Editing a nanobody against a Deinococcus SCP domain

The target, an SCP domain-containing protein from Deinococcus: MTRIPTSPRLLGSLLLTCTLLLTACGGGGTPAPHQQDDQGAGPAPTAAEARMLQAVNAARATARQCQGKDFAAAPALAWNGLLGKAARAHAQDMAAHNYFDHVSPDGKTLKNRAEAAGYTDWKRLGENIAAGYSDTEIAEAMAGWLASKTGHCEALMDPAYKEVGFGYAPATGGQYSAYWVQDFGSR

The starting nanobody, numbered sequentially along its chain: QVQLVESGGGLVQAGGTLKLSCAASGSISNIYTMAWYRQAPGKQRELVASITSGGTTKYADSVKGRFTISKDNAENTLYLRMNSLKPEDTAVYYCKADWSTRNSVEKYWGQGTQVTVSS

This is the structural model for those sequences.
Amino acid sequence: MTRIPTSPRLLGSLLLTCTLLLTACGGGGTPAPHQQDDQGAGPAPTAAEARMLQAVNAARATARQCQGKDFAAAPALAWNGLLGKAARAHAQDMAAHNYFDHVSPDGKTLKNRAEAAGYTDWKRLGENIAAGYSDTEIAEAMAGWLASKTGHCEALMDPAYKEVGFGYAPATGGQYSAYWVQDFGSR
Amino acid sequence: QVQLVESGGGLVQAGGTLKLSCAASGSISNIYTMAWYRQAPGKQRELVASITSGGTTKYADSVKGRFTISKDNAENTLYLRMNSLKPEDTAVYYCKADWSTRNSVEKYWGQGTQVTVSS
């Protein structure tokens, strides 16, 4: 899904107050506010990836329609560092080689990247990609995926997924200024 | 979505023959590999045989020369012909399908069929 240029009015009115929930460290004897912990192998999420996780789980927490089909609220996804490695690799490859596709120019697929990252014995994998949204435009990327006619909303709302990894890569000199990848999985 | 239903299991004497079937239905055009796995009590599930959409087969060493995997594309059915059965072939046999699109992949399993080989 690609960013479409819009009128100045559309751009100027987007309030970033879209969901500040995760920063709500209330209550005194609070648990550690964040764990980079994914319970498994692989790196912890970056700050941008953690914000994307919040946005995805906020979207999943509410029943909604995707292209007229009803989806119940779905359980929150857990960060998986191996899926994060796969997602980062694909975002970086798209930025470095100036393309926008689930399949790399050398023929690598989501399955190839997940397994190369060590995410094996999976039952189900899925992927959303977006181009032209920076790491401060997560709400805009999410709105595009949720409004999509080509299966992105359905992937976000799918209750079969249990975990997720994200990748973000800025780019220079190519068609798009940045890339996002969401890699969903269950085992 | 894909549904897999196994049949053809049962009790057989050592040295006997069985033919297992796995009927596939649903979104089957995206299946790229089908396989038989088995699990004996207390053991891990292990690959028995696989066949790709292009017809390439693979067998576990323990069954080579005795078992034959095949598929009937008109009936969307996977088969396992098991000859020269041994007591160690006793297990629940599971059908598996590997399914893909450009942006997602999924593994489907049947419920299994019991094979018991008596000595």

All structures here are computed, and the effects on binding are estimates that no experiment has tested.

Q: What happens when the binder's CDR3 loop receives Asn103Thr and Ser104Trp?

A: Predicted binding is reduced. Neither the starting design nor this variant settles reliably on the target, so contacts cannot explain the difference.

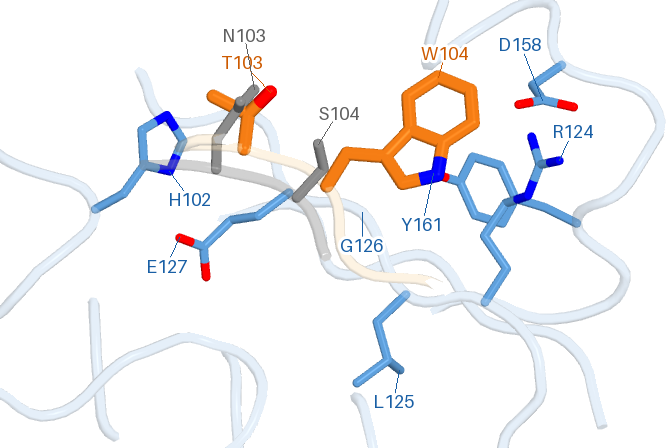
Asn103Thr and Ser104Trp near target His102, Leu125 and Glu127, with old side chains gray, new ones orange and target residues blue. These views use one predicted model apiece and draw its polar contacts as dashes; a bond that most other predictions lack is treated as absent in the text.

Q: How do Asn103Leu and Lys107Val fare?

A: Computed binding goes down. Two polar CDR3 side chains become hydrophobic, but the binder's placement remains uncertain.

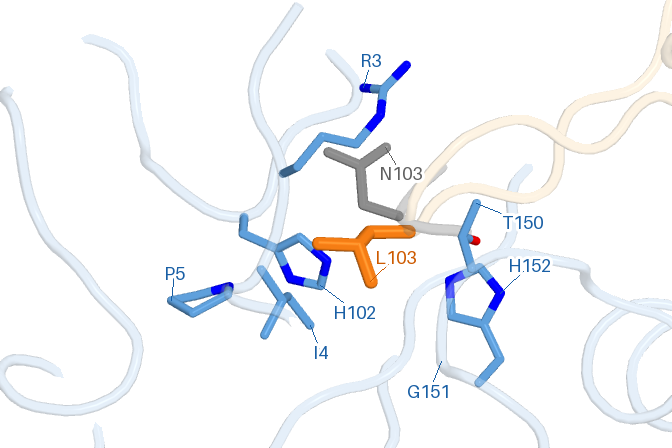
Asn103Leu near target His102 and His152, with the old binder overlaid on the new pose.

Q: What about Ser104Asp with Glu106Asp?

A: This pair is expected to reduce affinity. It adds one acid to CDR3 and shortens another, and no dependable interface emerges.

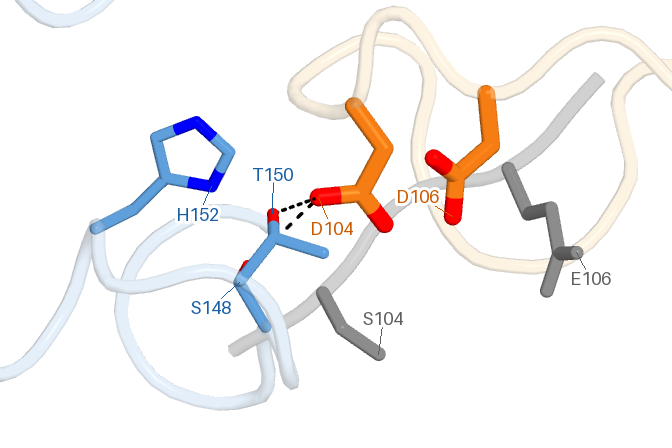
Ser104Asp and Glu106Asp near target Ser148, Thr150 and His152, with the old binder overlaid on the new pose.

Q: What does Arg102Ser do alone?

A: Predicted binding is weaker. CDR3 gives up a long, positive side chain, though the models are too uncertain to identify a lost partner.

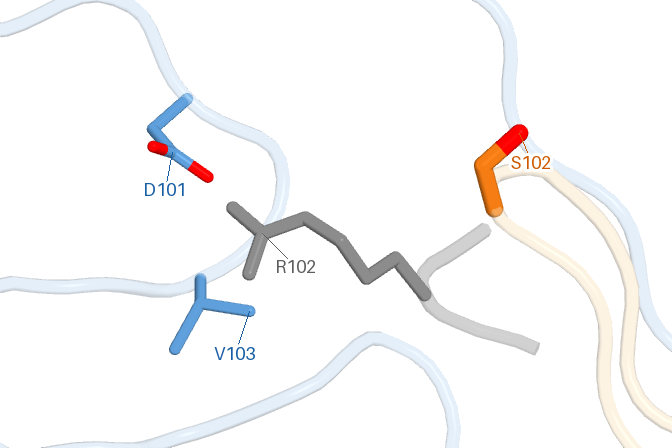
Arg102Ser near target Asp101 and Val103.

Q: Suppose the edits are Ser104Ala and Glu106Tyr?

A: The combination is computed to be unfavorable. A hydroxyl is removed and an acid becomes aromatic, with the binding site still unresolved.

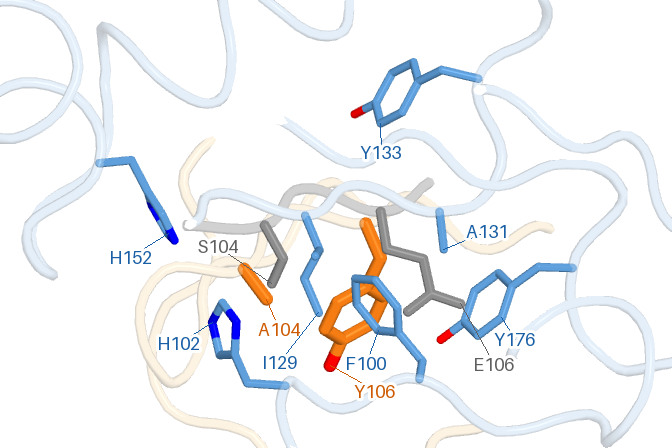
Ser104Ala and Glu106Tyr near target Phe100, His102 and Tyr133, with the old binder overlaid on the new pose.

Q: How does the loop respond to Arg102Pro and Val105Leu?

A: Computed binding goes down. Proline restricts the backbone and leucine adds bulk, but there are no trustworthy contacts to interpret. The starting design remains the parent sequence.

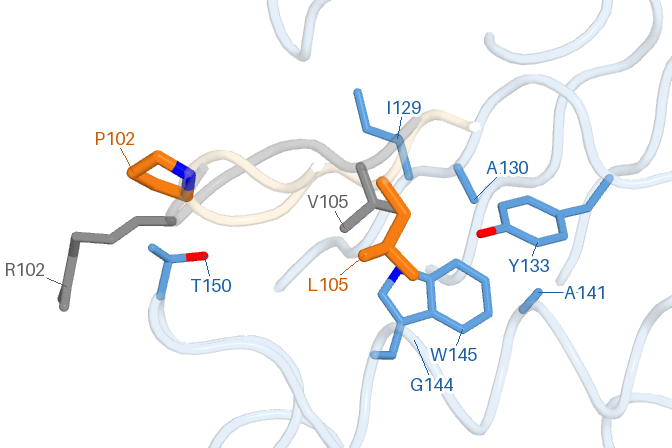
Arg102Pro and Val105Leu near target Ile129, Tyr133 and Trp145, with the old binder overlaid on the new pose.

Q: What follows from Asn103Ser?

A: Predicted binding is greatly improved, and this becomes the parent sequence. The binder now has a well-defined position. Its Ser103 rests against target His102 and forms a backbone-to-backbone hydrogen bond with Glu127, in a target strand. The smaller side chain plausibly lets the two backbones approach.

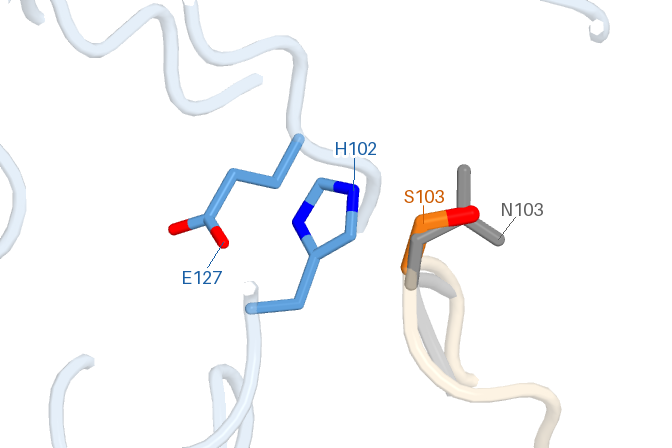
Asn103Ser with target His102 and Glu127.

Q: Staying at that position, what does Ser103Ala do?

A: It is expected to reduce affinity. Alanine keeps both the contact with target His102 and the backbone bond to Glu127, but the binder shifts. Serine's hydroxyl may help seat the loop, although the contacts do not show how.

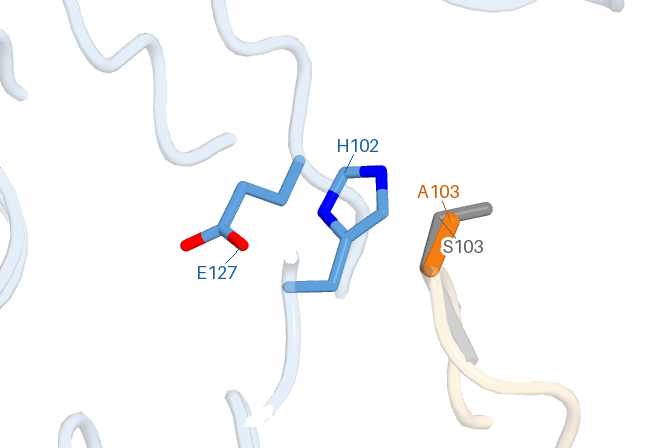
Ser103Ala with target His102 and Glu127.

Q: What if Arg102Val is combined with Ser103Asn?

A: Predicted binding is much weaker. In the parent sequence, Arg102 forms a salt bridge with target Asp101 and lies against target Val103. Valine cannot supply that charge, asparagine returns at 103, and the defined pose disappears. Either edit could be responsible.

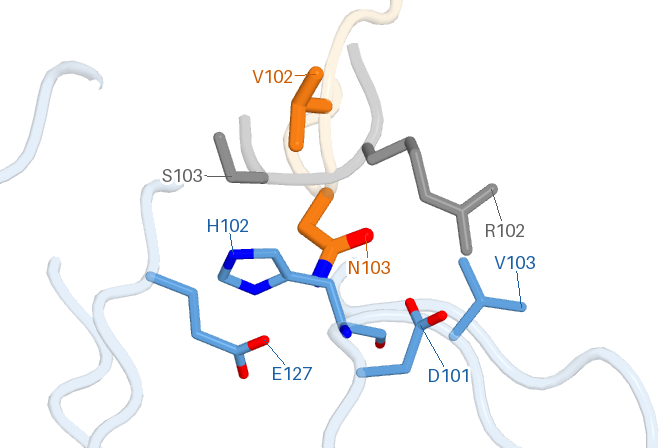
Arg102Val and Ser103Asn with target Asp101, His102, Val103 and Glu127, with the variant overlaid on the earlier pose.

Q: Turning to CDR1, what do Tyr32Ser and Thr33Glu bring?

A: Computed binding goes up sharply, and both edits enter the parent sequence. Binder Tyr32 only grazes target Lys111, and its serine replacement makes no lasting contact. Glu33 forms a salt bridge with that helix lysine, whereas Thr33 has no stable partner. Binder Asp98 also gains a salt bridge to Lys111, while binder Val105 leaves the lysine to pack against target Leu125. Two acids around one positive charge offer a likely explanation, but neither edit is tested alone.

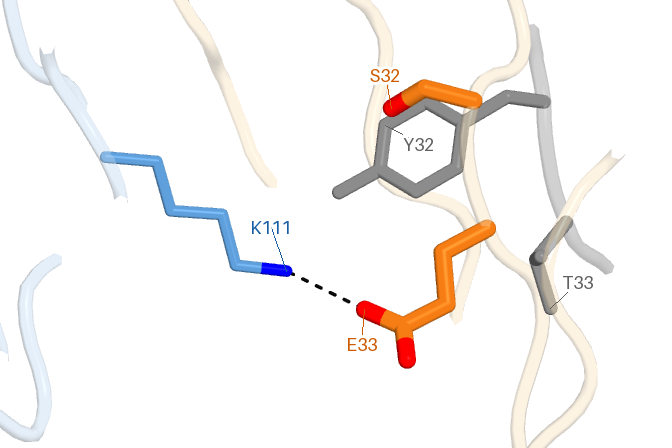
Tyr32Ser and Thr33Glu with target Lys111.

Q: Back in CDR3, what is the effect of Ser104Asn?

A: Predicted binding is greatly reduced. Serine brushes target Leu110, Leu125 and Gly126, while asparagine instead hydrogen-bonds to target Tyr161. The larger amide may fit poorly so near the strand, and a new hydrogen bond need not repay that cost.

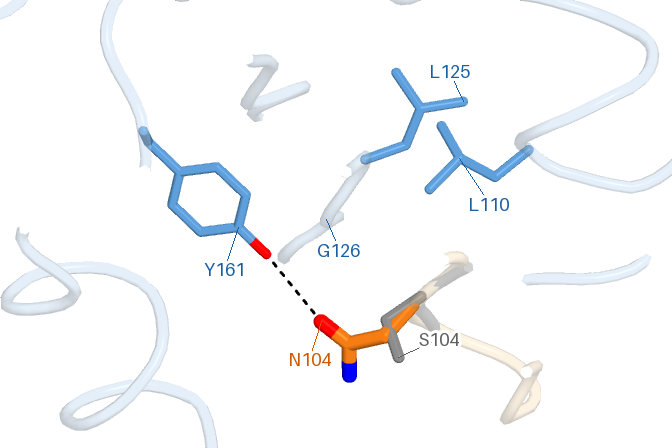
Ser104Asn with target Leu110, Leu125, Gly126 and Tyr161.

Q: How about Ser104Leu together with Val105Lys?

A: The pair is computed to be highly unfavorable, and the model no longer places the binder reliably. Val105 in the parent sequence nestles against target Trp122 and Leu125 and bonds to the Leu125 backbone. A charged lysine probably suits that hydrophobic patch poorly, and leucine may crowd position 104, but their effects cannot be separated.

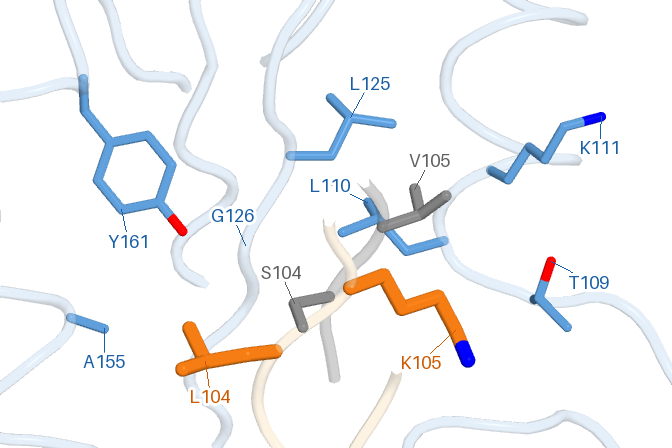
Ser104Leu and Val105Lys near target Leu110, Lys111, Leu125 and Gly126.

Q: What comes of Arg102Met and Glu106Gln?

A: Computed binding drops steeply. Met102 only skims target Asp101, His102 and Val103, losing arginine's salt bridge. Gln106 still lies against target Arg124, but a hydrogen bond replaces glutamate's salt bridge. Similar shapes apparently cannot stand in for the charges, though each edit's share is unknown.

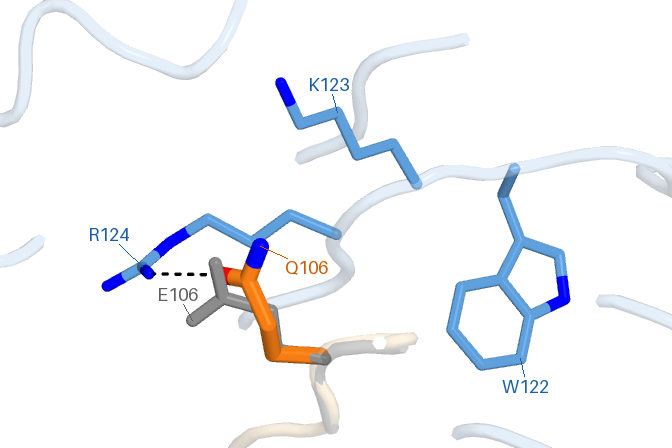
Glu106Gln with target Trp122, Lys123 and Arg124.

Q: What does Lys107Pro do?

A: Predicted binding is far weaker. Binder Lys107 packs against target Trp122, hydrogen-bonds to its backbone, and makes a backbone-to-backbone bond with target Lys123. With proline, no convincing pose remains. Proline lacks both the long side chain and a backbone NH, which likely disrupts pairing with the strand.

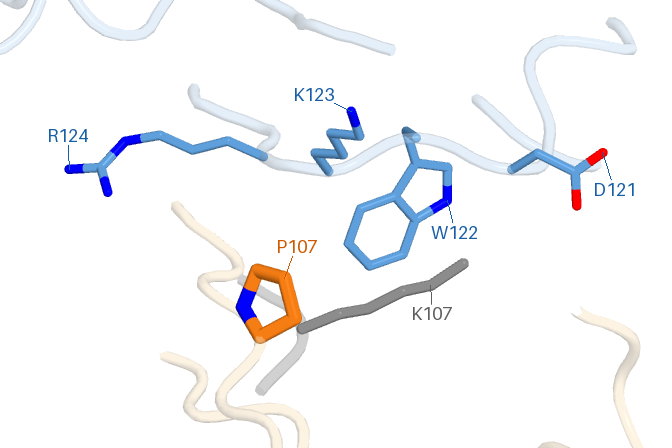
Lys107Pro with target Asp121, Trp122, Lys123 and Arg124.

Q: How does Glu106Leu compare with the parent sequence?

A: It is expected to reduce affinity greatly. Leucine still packs against target Arg124 but cannot form the salt bridge. Because this edit stands alone, it is better evidence that the negative charge matters here.

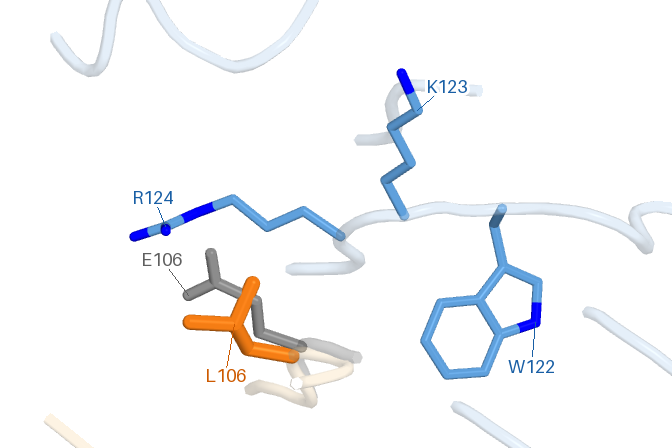
Glu106Leu with target Trp122, Lys123 and Arg124.

Q: What results from Arg102Tyr and Val105Leu?

A: Predicted binding is much reduced, and the binder's position becomes uncertain. Tyrosine cannot form a salt bridge with target Asp101, and leucine may fit less well than valine against target Trp122 and Leu125. The trial cannot distinguish these explanations.

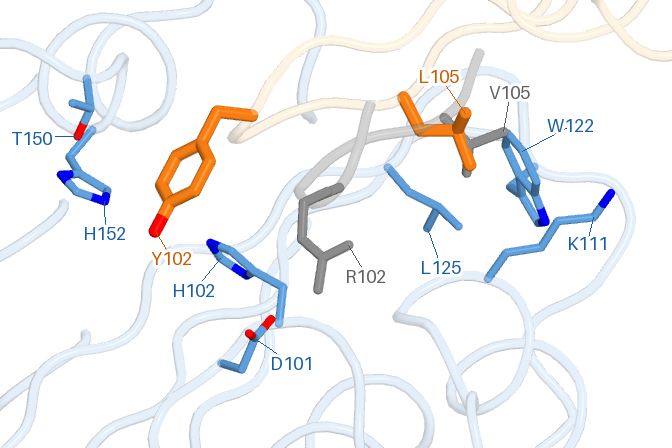
Arg102Tyr and Val105Leu near target Asp101, His102, Trp122 and Leu125.

The best design carries Tyr32Ser, Thr33Glu and Asn103Ser, with a confidently modeled interface and far stronger predicted binding than the start: QVQLVESGGGLVQAGGTLKLSCAASGSISNISEMAWYRQAPGKQRELVASITSGGTTKYADSVKGRFTISKDNAENTLYLRMNSLKPEDTAVYYCKADWSTRSSVEKYWGQGTQVTVSS

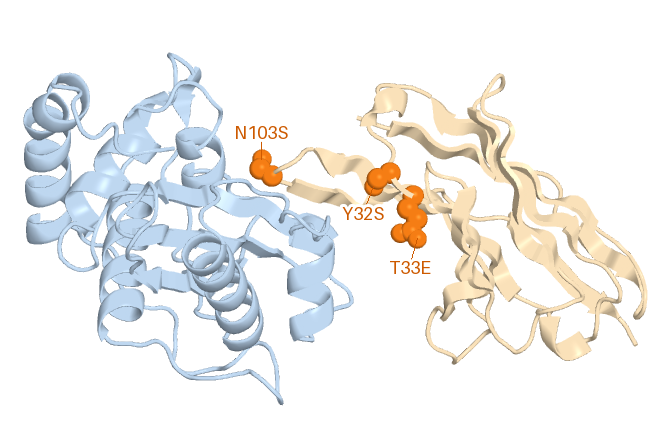
The whole final complex, with the target pale blue, the binder pale orange and side chains that differ from the start as orange spheres.

What this target wants, according to the predictions, is a CDR3 lying along its strand, with backbone hydrogen bonds from binder positions 103, 105 and 107 to target Glu127, Leu125 and Lys123. The models favor serine at 103 beside target His102, a small serine at 104, and a compact hydrophobic valine at 105 against target Trp122 and Leu125, with Lys107 also resting on that tryptophan.

Around this core, they favor complementary charges: binder Arg102 for target Asp101, binder Glu106 for target Arg124, and binder Glu33 and Asp98 for target Lys111, with Ser32 accompanying Glu33. They argue against neutralizing 102 or 106, enlarging 103 or 104, trimming 103 to alanine, and placing proline at 107. Larger or charged residues at 105 also look risky, although they are tried only alongside other edits.